An antibody Fv against a Spiruromorpha OB-domain protein

The target was a REPA_OB_2 domain-containing protein from Spiruromorpha, possibly just one domain of it. Its site was mostly strands and loops, with a hydrophobic patch beside a more polar surface.

Target sequence: MSGEVVRPTSISQLLPNMKSVNLTFIVLDVGQSRRTPQGHDVRTIRVADPTGSVLMGVWNDVGDKICSGDIWRLRHHGHQLIKL

Starting Fv, numbered sequentially along each chain: VH: QVQLPESGPRLVKPSETLSLTCSVSGESITNSDVRWTWIRQHPGKGLEWIGNIFYNGRTYYSPSLKTRLTISIDTSKNQFYLRLNSATAADTAVYYCARVLERAIFVIKIFLRDVVWGQGTTVTVSS VL: DIVMTQSPLSLPVTPGEPASISCRSSQSLLDEDGFNWLDWYLQKPGQSPQLLIYLASNRASGVPDRFSGSGSGTYFTLKISRVEAEDVGVYYCMQSNQAPITFGQGTKVEIK

Co-folded model of the target and the binder:
């Protein structure tokens, strides 16, 4: 039985350390990767929805898949980043 | 459910190579968000990080062990390995493997962080 | 190398009372993105270590809310609001802000 419903989140509603997010966005720009001290590869992307835009850091292999113009969703307490 | 049994010889003679295998079940070892990690616990000295490997073969080693240490991965067997050359009595410890999952989305600081340890295997280096 | 120093090293406790453990690092654990790369582990007798708190203040899955972490930079605290018998074991802080990853010496928590 699926009992979980996550309401849509807009960029204007984002707060630090949110636990439950359902954000759909378009990718505007994809930055170069950099290596963190822990050994992870990170890209900064600029993303938008109708309420605004924000910079977002994406990690490792998922960052290699993201292209300008893509539509993605961040959901399930922020655990999943899914290309639409 | 992820499990990480360690295996290998429990007794190693001085100057020989200490070799251990961590067998990963419940998840593919190719998860790029995981540091596949070796840690040991010395009698009376607590915990010491040995090193870690990413699925693509990239490694990070403790400087104190680096000259004797090799960590490797075999994605087709879903296993990663510890090899420590020229063993001495100071290498006697409980050896753990660990799955250290970590990822952040920095702007909103959403975290995915999970750490699973194996049950540990005691390795004694003695004549 | 970042040196991690725990205090106290031995902590006898009475069930039902609070407990507090501190951890000091020789260098800041706060990264440029605002994360403090400090974890707390508990190793119960005869078991592998288990993650309690990650990134200074976040409880790991399944960890009771009587455990809380705080601090930033070079000084961190683990608190147990009401100690229970199953909380005995050795508590370690660990930094992963800079290789090599390093642990504190451990704090042994025992029922008095």
């Amino acid at each position: 039985m699926s009992g979980e419903v996550v309401r849509p989140t807009s960029i204007s509603q984002l707060l630090p350390n949110m636990k439950s997010v359902n954000l759909t966005f378009i990718v505007l720009d994809v930055g170069q990767s950099r290596r963190t001290p822990q050994g992870h590869d990170v890209r900064t992307i600029r993303v938008a929805d109708p309420t605004g835009s924000v910079l977002m850091g994406v990690w490792n292999d998922v960052g290699d898949k993201i292209c300008s113009g893509d539509i993605w969703r961040l959901r399930h307490h922020g655990h999943q980043l899914i290309k639409l | 459910q992820v499990q990480l049994p360690e295996s290998g010889p429990r007794l190693v003679k001085p100057s020989e190579t200490l070799s251990l295998t961590c067998s990963v079940s419940g998840e593919s070892i190719t998860n790029s968000d995981v540091r596949w990690t070796w840690i040991r616990q010395h009698p009376g000295k607590g915990l010491e990080w040995i090193g870690n490997i990413f699925y693509n073969g990239r490694t990070y080693y403790s400087p104190s062990l680096k000259t004797r240490l090799t960590i490797s991965i075999d994605t087709s067997k879903n296993q990663f390995y510890l090899r420590l050359n020229s063993a001495t009595a100071a290498d006697t410890a409980v050896y753990y493997c660990a799955r250290v999952l970590e990822r952040a989305i920095f702007v909103i600081k959403i975290f995915l962080r999970d750490v699973v340890w194996g049950q540990g295997t005691t390795v004694t280096v003695s004549s | 190398d970042i040196v991690m120093t725990q205090s106290p090293l031995s902590l006898p406790v009475t069930p039902g009372e609070p407990a507090s453990i501190s951890c000091r690092s020789s260098q800041s654990l706060l990264d440029e993105d605002g994360f403090n790369w400090l974890d707390w582990y508990l190793q119960k007798p005869g078991q592998s270590p288990q993650l309690l708190i990650y990134l200074a203040s976040n409880r790991a899955s399944g960890v009771p809310d009587r455990f809380s972490g705080s601090g930033s930079g070079t000084y961190f605290t683990l608190k147990i609001s009401r100690v229970e018998a199953e909380d005995v074991g050795v508590y370690y802080c660990m930094q992963s802000n800079q290789a090599p990853i390093t642990f504190g010496q451990g704090t042994k928590v025992e029922i008095k």

All structures were predicted, and each effect reflects a computed assessment of the interface rather than a measurement.

At the start, the tip of the long CDR-H3 lay against target Leu14, Val54 to Gly57, Trp59 and Leu74. CDR-H1 and CDR-H2 met target Gly39, His40, Asn60 and Asp61, while the light chain reached target Arg34 and Gln38. Each candidate was built on the incumbent, the best design so far, and compared with it.

The first candidate carried heavy-chain Val107Pro and Ile108Thr, and computed binding went up. Valine had touched target Val54, Leu55 and Met56, whereas proline kept only Val54. Threonine preserved isoleucine's packing against target Leu14 and its backbone hydrogen bond with Asn17. Proline may have stiffened the loop usefully, but neither substitution was tested alone. This became the incumbent.

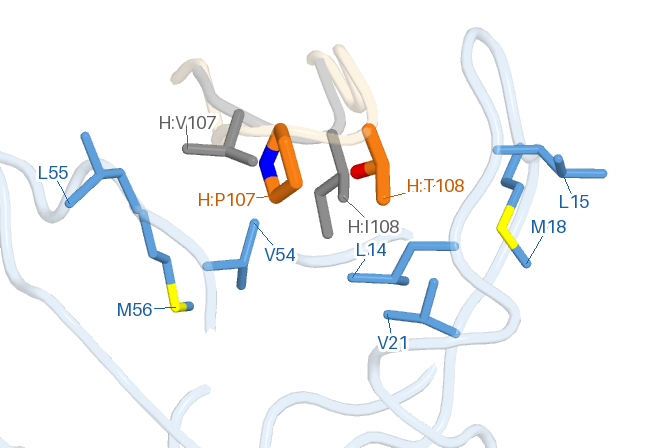
Heavy-chain Val107Pro and Ile108Thr near target Leu14, Val54 and Met56, with old side chains gray, new ones orange and target residues blue. Only one of the repeated predictions is pictured each time, with dashes for its possible hydrogen bonds; the text counts only contacts that most of the models share.

With heavy-chain Tyr60Asp, Arg103Lys and Thr108Val, computed binding went down. Tyrosine had hydrogen-bonded to target Arg35 and rested on Gly39, but the short aspartate hardly reached the surface. Lysine kept arginine's hold on target His79 while losing Trp59, and valine reproduced threonine's contacts. The first two substitutions therefore seemed the likelier causes.

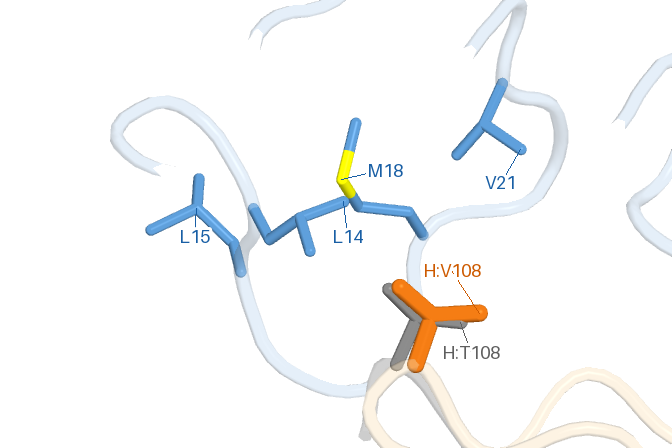
Heavy-chain Thr108Val beside target Leu14, Leu15, Met18 and Val21.

Heavy-chain Ser32Thr and Ala104Pro, together with light-chain Asn97Gln, sent computed binding sharply down. Serine had touched target Asp61, alanine's backbone had hydrogen-bonded to Trp59, and asparagine had grazed Pro37 and Gln38. The candidate could not be placed reliably, so its contacts were unknown. Proline, which restricts the backbone and lacks an amide hydrogen, was one plausible cause.

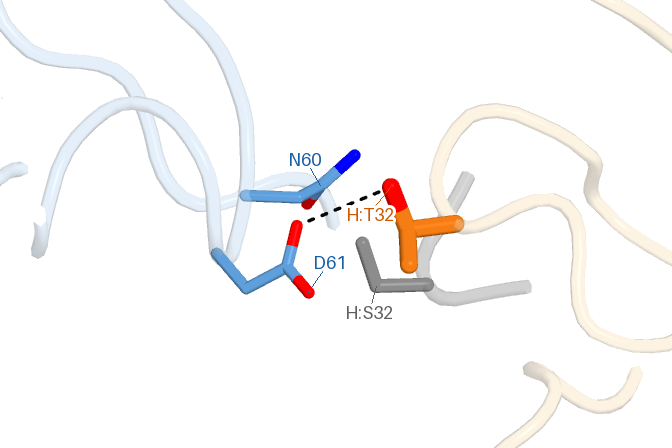
Heavy-chain Ser32Thr beside target Asn60 and Asp61.

The next candidate combined light-chain Asp33Phe, Ser96Glu and Asn97Gly, and computed binding fell. Phenylalanine exchanged aspartate's salt bridge with target Arg34 for packing against Val42, probably a poor trade beside a positive charge. Light-chain position 96 kept its backbone hydrogen bond to target Gln38, and 97 stayed peripheral. Heavy-chain Ala104 also lost its bond to target Trp59.

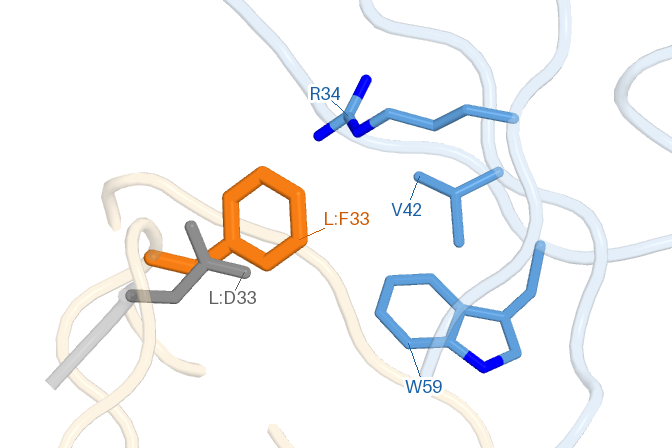
Light-chain Asp33Phe with target Arg34, Val42 and Trp59.

Heavy-chain Ala104Gly and Leu112Glu with light-chain Glu32Ile raised computed binding. Glycine gave up alanine's packing against target Trp59 but kept the backbone hydrogen bond. Where leucine had simply leaned on target His79, glutamate added a hydrogen bond, a reasonable match for a polar ring. The light-chain isoleucine brushed target Arg34, replacing a glutamate that by then had no stable partner. The contributions could not be separated, and all three were carried forward.

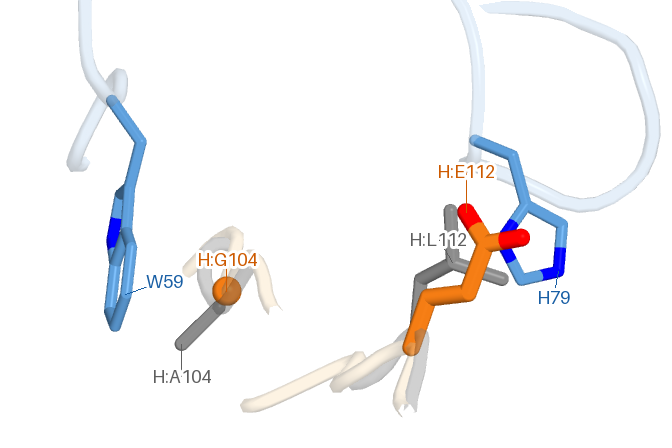
Heavy-chain Ala104Gly and Leu112Glu with target Trp59 and His79.

Pairing heavy-chain Arg103Glu with Phe106Leu brought computed binding down. Leucine retained the backbone hydrogen bond with target Gly57 but lost phenylalanine's packing against Met56 and Gly57. Glutamate settled against target Trp59, where arginine had only skimmed Trp59 and His79. Either the lost packing or the charge reversal could have been responsible.

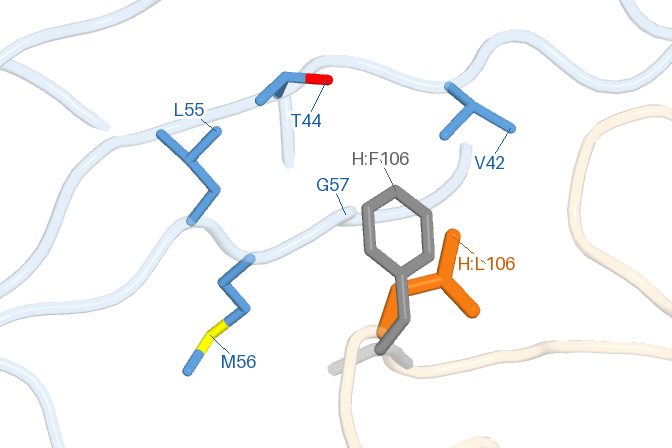
Heavy-chain Phe106Leu near target Val42, Met56 and Gly57.

After heavy-chain Asp33Leu, Arg35Ser and Gly104Tyr, computed binding dropped steeply, and no dependable complex emerged. Aspartate had hydrogen-bonded to target Asn60, which a leucine side chain cannot do, and arginine had lightly touched Gln38 and His40. Tyrosine may also have been too bulky where glycine's backbone had bonded to target Trp59.

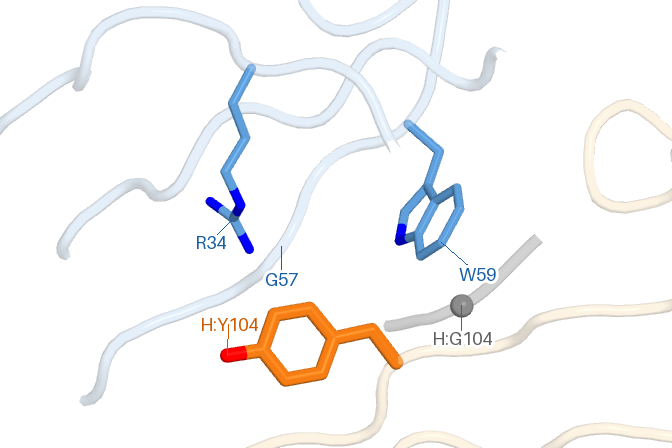
Heavy-chain Gly104Tyr with target Arg34, Gly57 and Trp59.

Heavy-chain Phe106Leu appeared again, now with Lys109Asn and Phe111Ile, and computed binding went up. Leucine left target Gly57 and nestled among Met56, Val58, Leu74 and Leu81, while heavy-chain Pro107 gained target Leu14, Val21 and Leu74. Asparagine lost lysine's faint contact with target Asn17, and isoleucine took over the packing against Trp59. Heavy-chain Gly104 lost its bond to target Trp59, and heavy-chain Ile105 left target Met56 and Leu74. The tip had apparently reseated in the hydrophobic patch, and leucine's different behaviour earlier suggested that its fit depended on its neighbours. This became the incumbent.

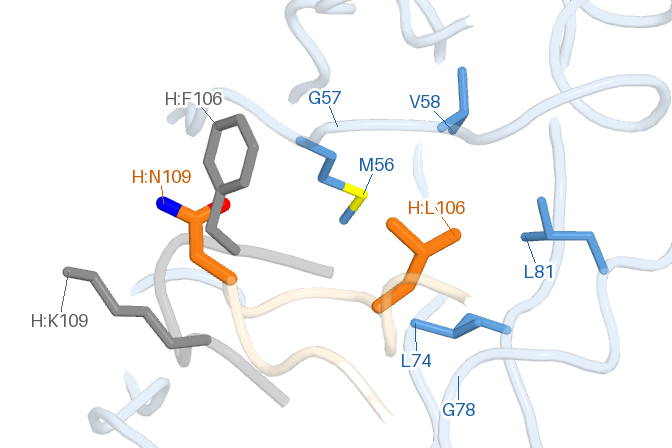
Heavy-chain Phe106Leu and Lys109Asn with target Met56, Val58, Leu74 and Leu81, the earlier binder laid onto the candidate's pose.

Heavy-chain Glu102Leu and Arg103Ser drove computed binding far down. Leucine still touched target His40 and added contacts with Trp59 and Asn60, but glutamate's hydrogen bond to His40 was gone. Serine lost arginine's contact with target His79, and heavy-chain Leu106 slipped off target Val58 and Leu74. The new packing apparently did not make up for these losses.

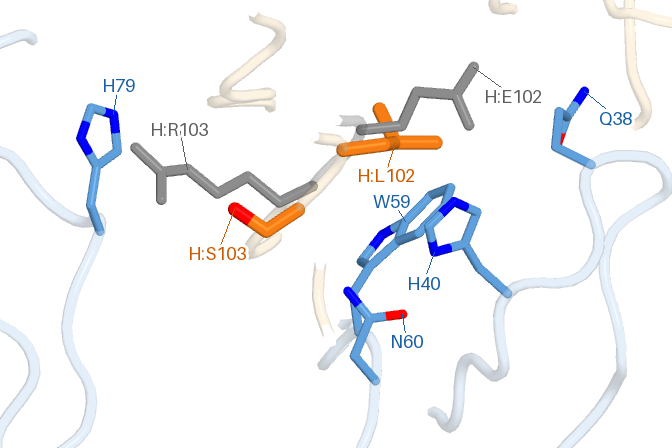
Heavy-chain Glu102Leu and Arg103Ser among target His40, Trp59, Asn60 and His79.

For heavy-chain Arg35His and Pro107Tyr with light-chain Trp37Ser, computed binding fell a long way. Proline had fitted against target Leu14, Val21, Met56 and Leu74, but tyrosine reached only Leu14. Serine lost tryptophan's packing against target Gln38. Histidine kept arginine's contact with target Gln38 and added hydrogen bonds to it and His40, which seemed insufficient to offset the lost packing.

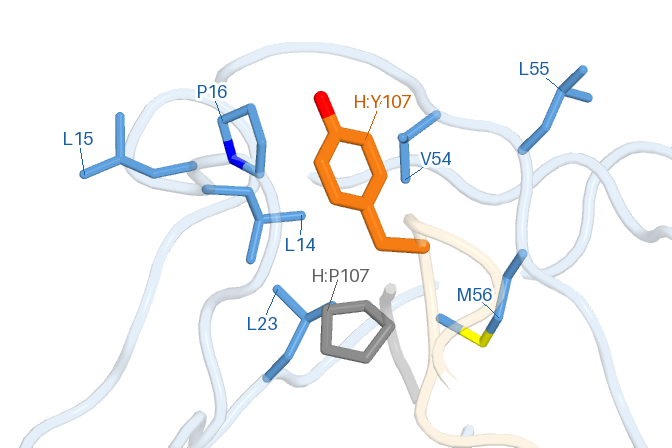
Heavy-chain Pro107Tyr near target Leu14, Val54, Leu55 and Met56.

A candidate bearing heavy-chain Asp33Thr and Glu102Tyr showed a large fall in computed binding. The aspartate had hydrogen-bonded to target Asn60 and the glutamate to His40. Removing both carboxylates may have unmoored the polar side of the interface, though the predicted arrangement was too uncertain to show this.

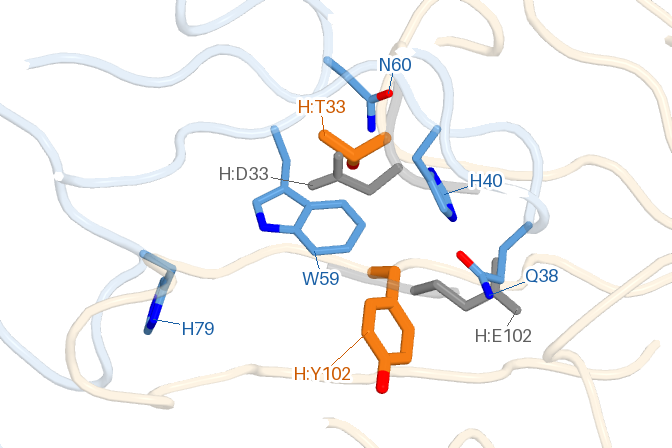
Heavy-chain Asp33Thr and Glu102Tyr with target His40, Trp59 and Asn60.

Heavy-chain Arg103Pro with light-chain Asp33Ser lowered computed binding greatly and left no trustworthy placement. Arginine had rested against target His79, and aspartate had paired with Arg34. Serine could not supply that charge, and proline may have distorted CDR-H3, but their shares remained unknown.

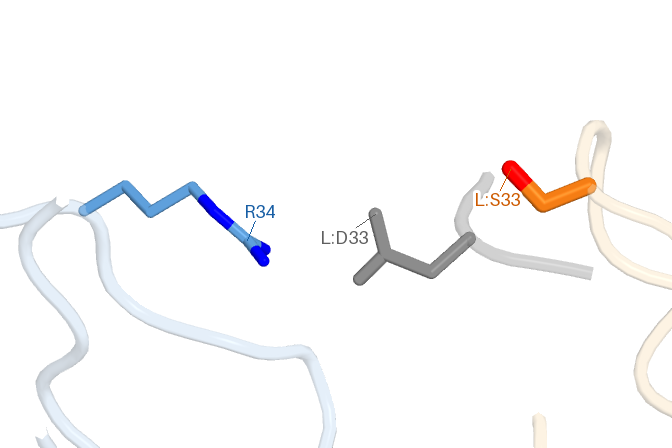
Light-chain Asp33Ser beside target Arg34, the candidate laid onto the earlier design's pose.

When heavy-chain Gly104Ser and Pro107Ser accompanied light-chain Trp37Ser, computed binding went down sharply. Heavy-chain Ser104 met target Trp59 more fully than glycine had. Heavy-chain Ser107 touched target Leu55 and bonded to its backbone, but abandoned proline's hydrophobic partners, and the light-chain serine scarcely reached target Gln38. Both replacements of Pro107 had come with Trp37Ser, so the costs at these positions could not be disentangled.

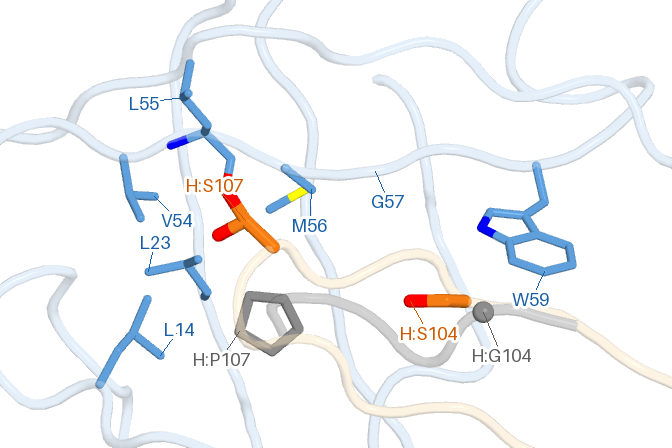
Heavy-chain Gly104Ser and Pro107Ser near target Leu14, Leu55, Met56 and Trp59.

Heavy-chain Phe54Tyr, Leu106Trp and Ile111Arg produced a steep drop in computed binding. Tryptophan lay along target Val54 to Gly57 and missed leucine's partners Val58, Leu74 and Leu81, suggesting that it was too large for that recess. Tyrosine kept target Gly39 but traded packing against His40 for a hydrogen bond to the Gln38 backbone. Arginine, like isoleucine, leaned on target Trp59.

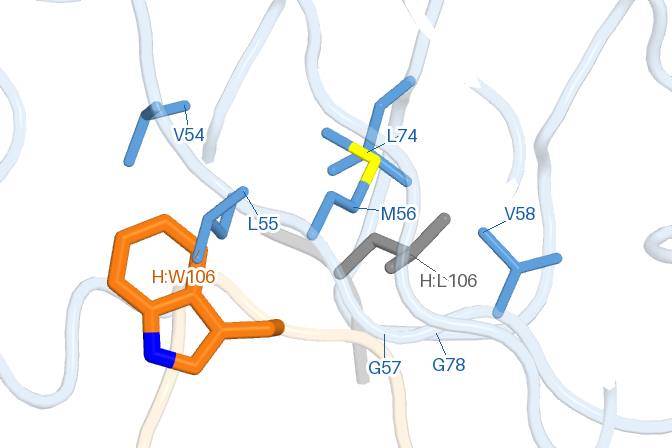
Heavy-chain Leu106Trp with target Val54 to Val58 and Leu74.

With heavy-chain Arg35Gly and light-chain Asp33Glu and Ser96Ala, computed binding was much lower. Glutamate preserved the salt bridge to target Arg34, and the losses clustered around Gln38. Glycine gave up arginine's packing there, alanine lacked the backbone hydrogen bond that serine had made, and light-chain Trp37 lost contact too. New CDR-H2 contacts with target Gln38 apparently did not compensate.

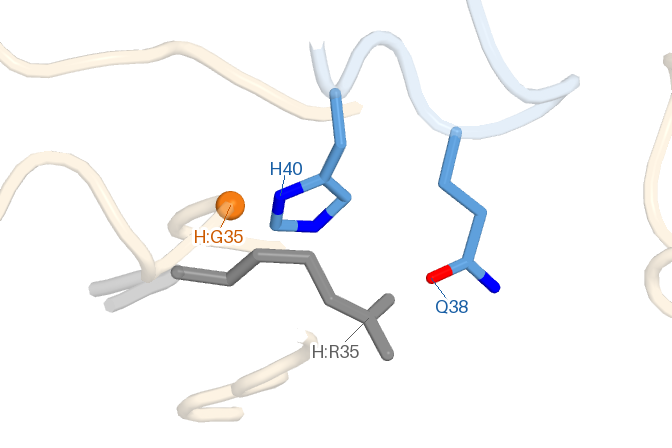
Heavy-chain Arg35Gly beside target Gln38 and His40.

Heavy-chain Arg35Ile and Glu102Pro took computed binding far down, with no credible bound arrangement to inspect. Arginine had lain against target Gln38, and glutamate had hydrogen-bonded to His40. Proline could not offer that side-chain bond and may also have bent the base of CDR-H3.

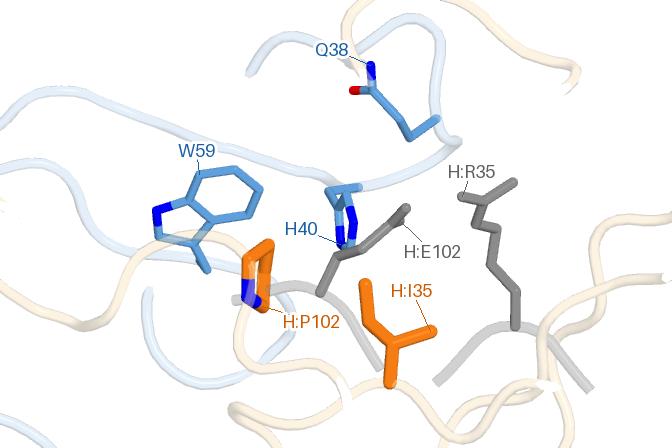
Heavy-chain Arg35Ile and Glu102Pro with target Gln38, His40 and Trp59.

Combining heavy-chain Arg35Ile with Arg58Tyr cut computed binding severely. Isoleucine touched target His40 in place of Gln38. Tyrosine removed a close approach of like charges to target Arg35 while still resting against it, but lost arginine's hydrogen bond to the Gly39 backbone. Heavy-chain Tyr60 also lost its bond to target Arg35. Any relief of repulsion seemed to be outweighed.

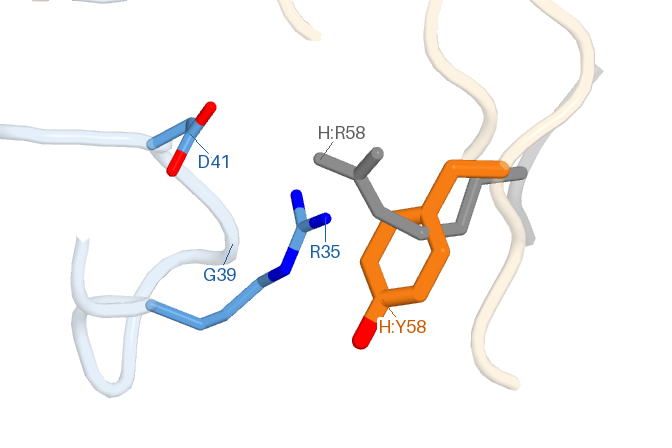
Heavy-chain Arg58Tyr near target Arg35, Gly39 and Asp41.

The best design overall was the eighth candidate, carrying heavy-chain Ala104Gly, Phe106Leu, Val107Pro, Ile108Thr, Lys109Asn, Phe111Ile and Leu112Glu, plus light-chain Glu32Ile. Its computed binding was far above that of the start, and its interface was predicted with moderate confidence.

Final sequence: VH: QVQLPESGPRLVKPSETLSLTCSVSGESITNSDVRWTWIRQHPGKGLEWIGNIFYNGRTYYSPSLKTRLTISIDTSKNQFYLRLNSATAADTAVYYCARVLERGILPTNIIERDVVWGQGTTVTVSS VL: DIVMTQSPLSLPVTPGEPASISCRSSQSLLDIDGFNWLDWYLQKPGQSPQLLIYLASNRASGVPDRFSGSGSGTYFTLKISRVEAEDVGVYYCMQSNQAPITFGQGTKVEIK

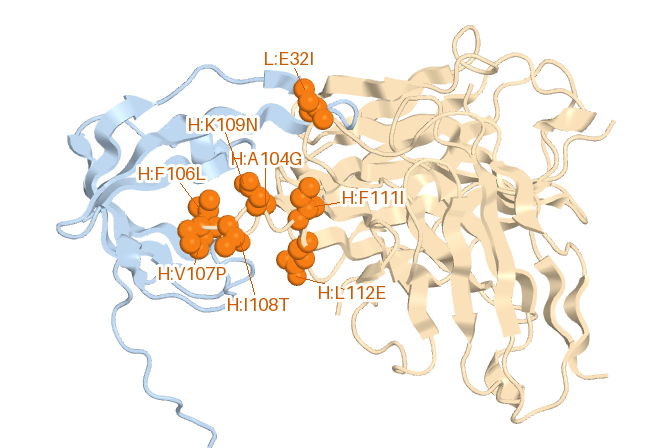
The whole final complex, with the target pale blue, the binder pale orange and side chains that differ from the start as orange spheres.

For this target, the predictions favored a compact hydrophobic CDR-H3 tip: heavy-chain Leu106 against target Met56, Val58, Leu74 and Leu81, and heavy-chain Pro107 against target Leu14, Val21, Met56 and Leu74. That fit came with a small glycine at heavy-chain 104 and with heavy-chain Ile111 on target Trp59.

On the polar side, they favored keeping the original partners. These were the acidic heavy-chain Asp33 and Glu102 for target Asn60 and His40, and light-chain Asp33 for target Arg34. Heavy-chain Arg35 and light-chain Trp37 and Ser96 surrounded target Gln38, while heavy-chain Phe54, Arg58 and Tyr60 supplied packing and hydrogen bonds around target Gly39.

The predictions disfavored candidates that removed those acids, shortened the side chains around target Gln38, put proline at heavy-chain 102 to 104, or introduced large aromatics at heavy-chain 104, 106 or 107. Because substitutions always came in groups, these preferences were inferences about combinations, and a side chain's value could depend on the loop around it.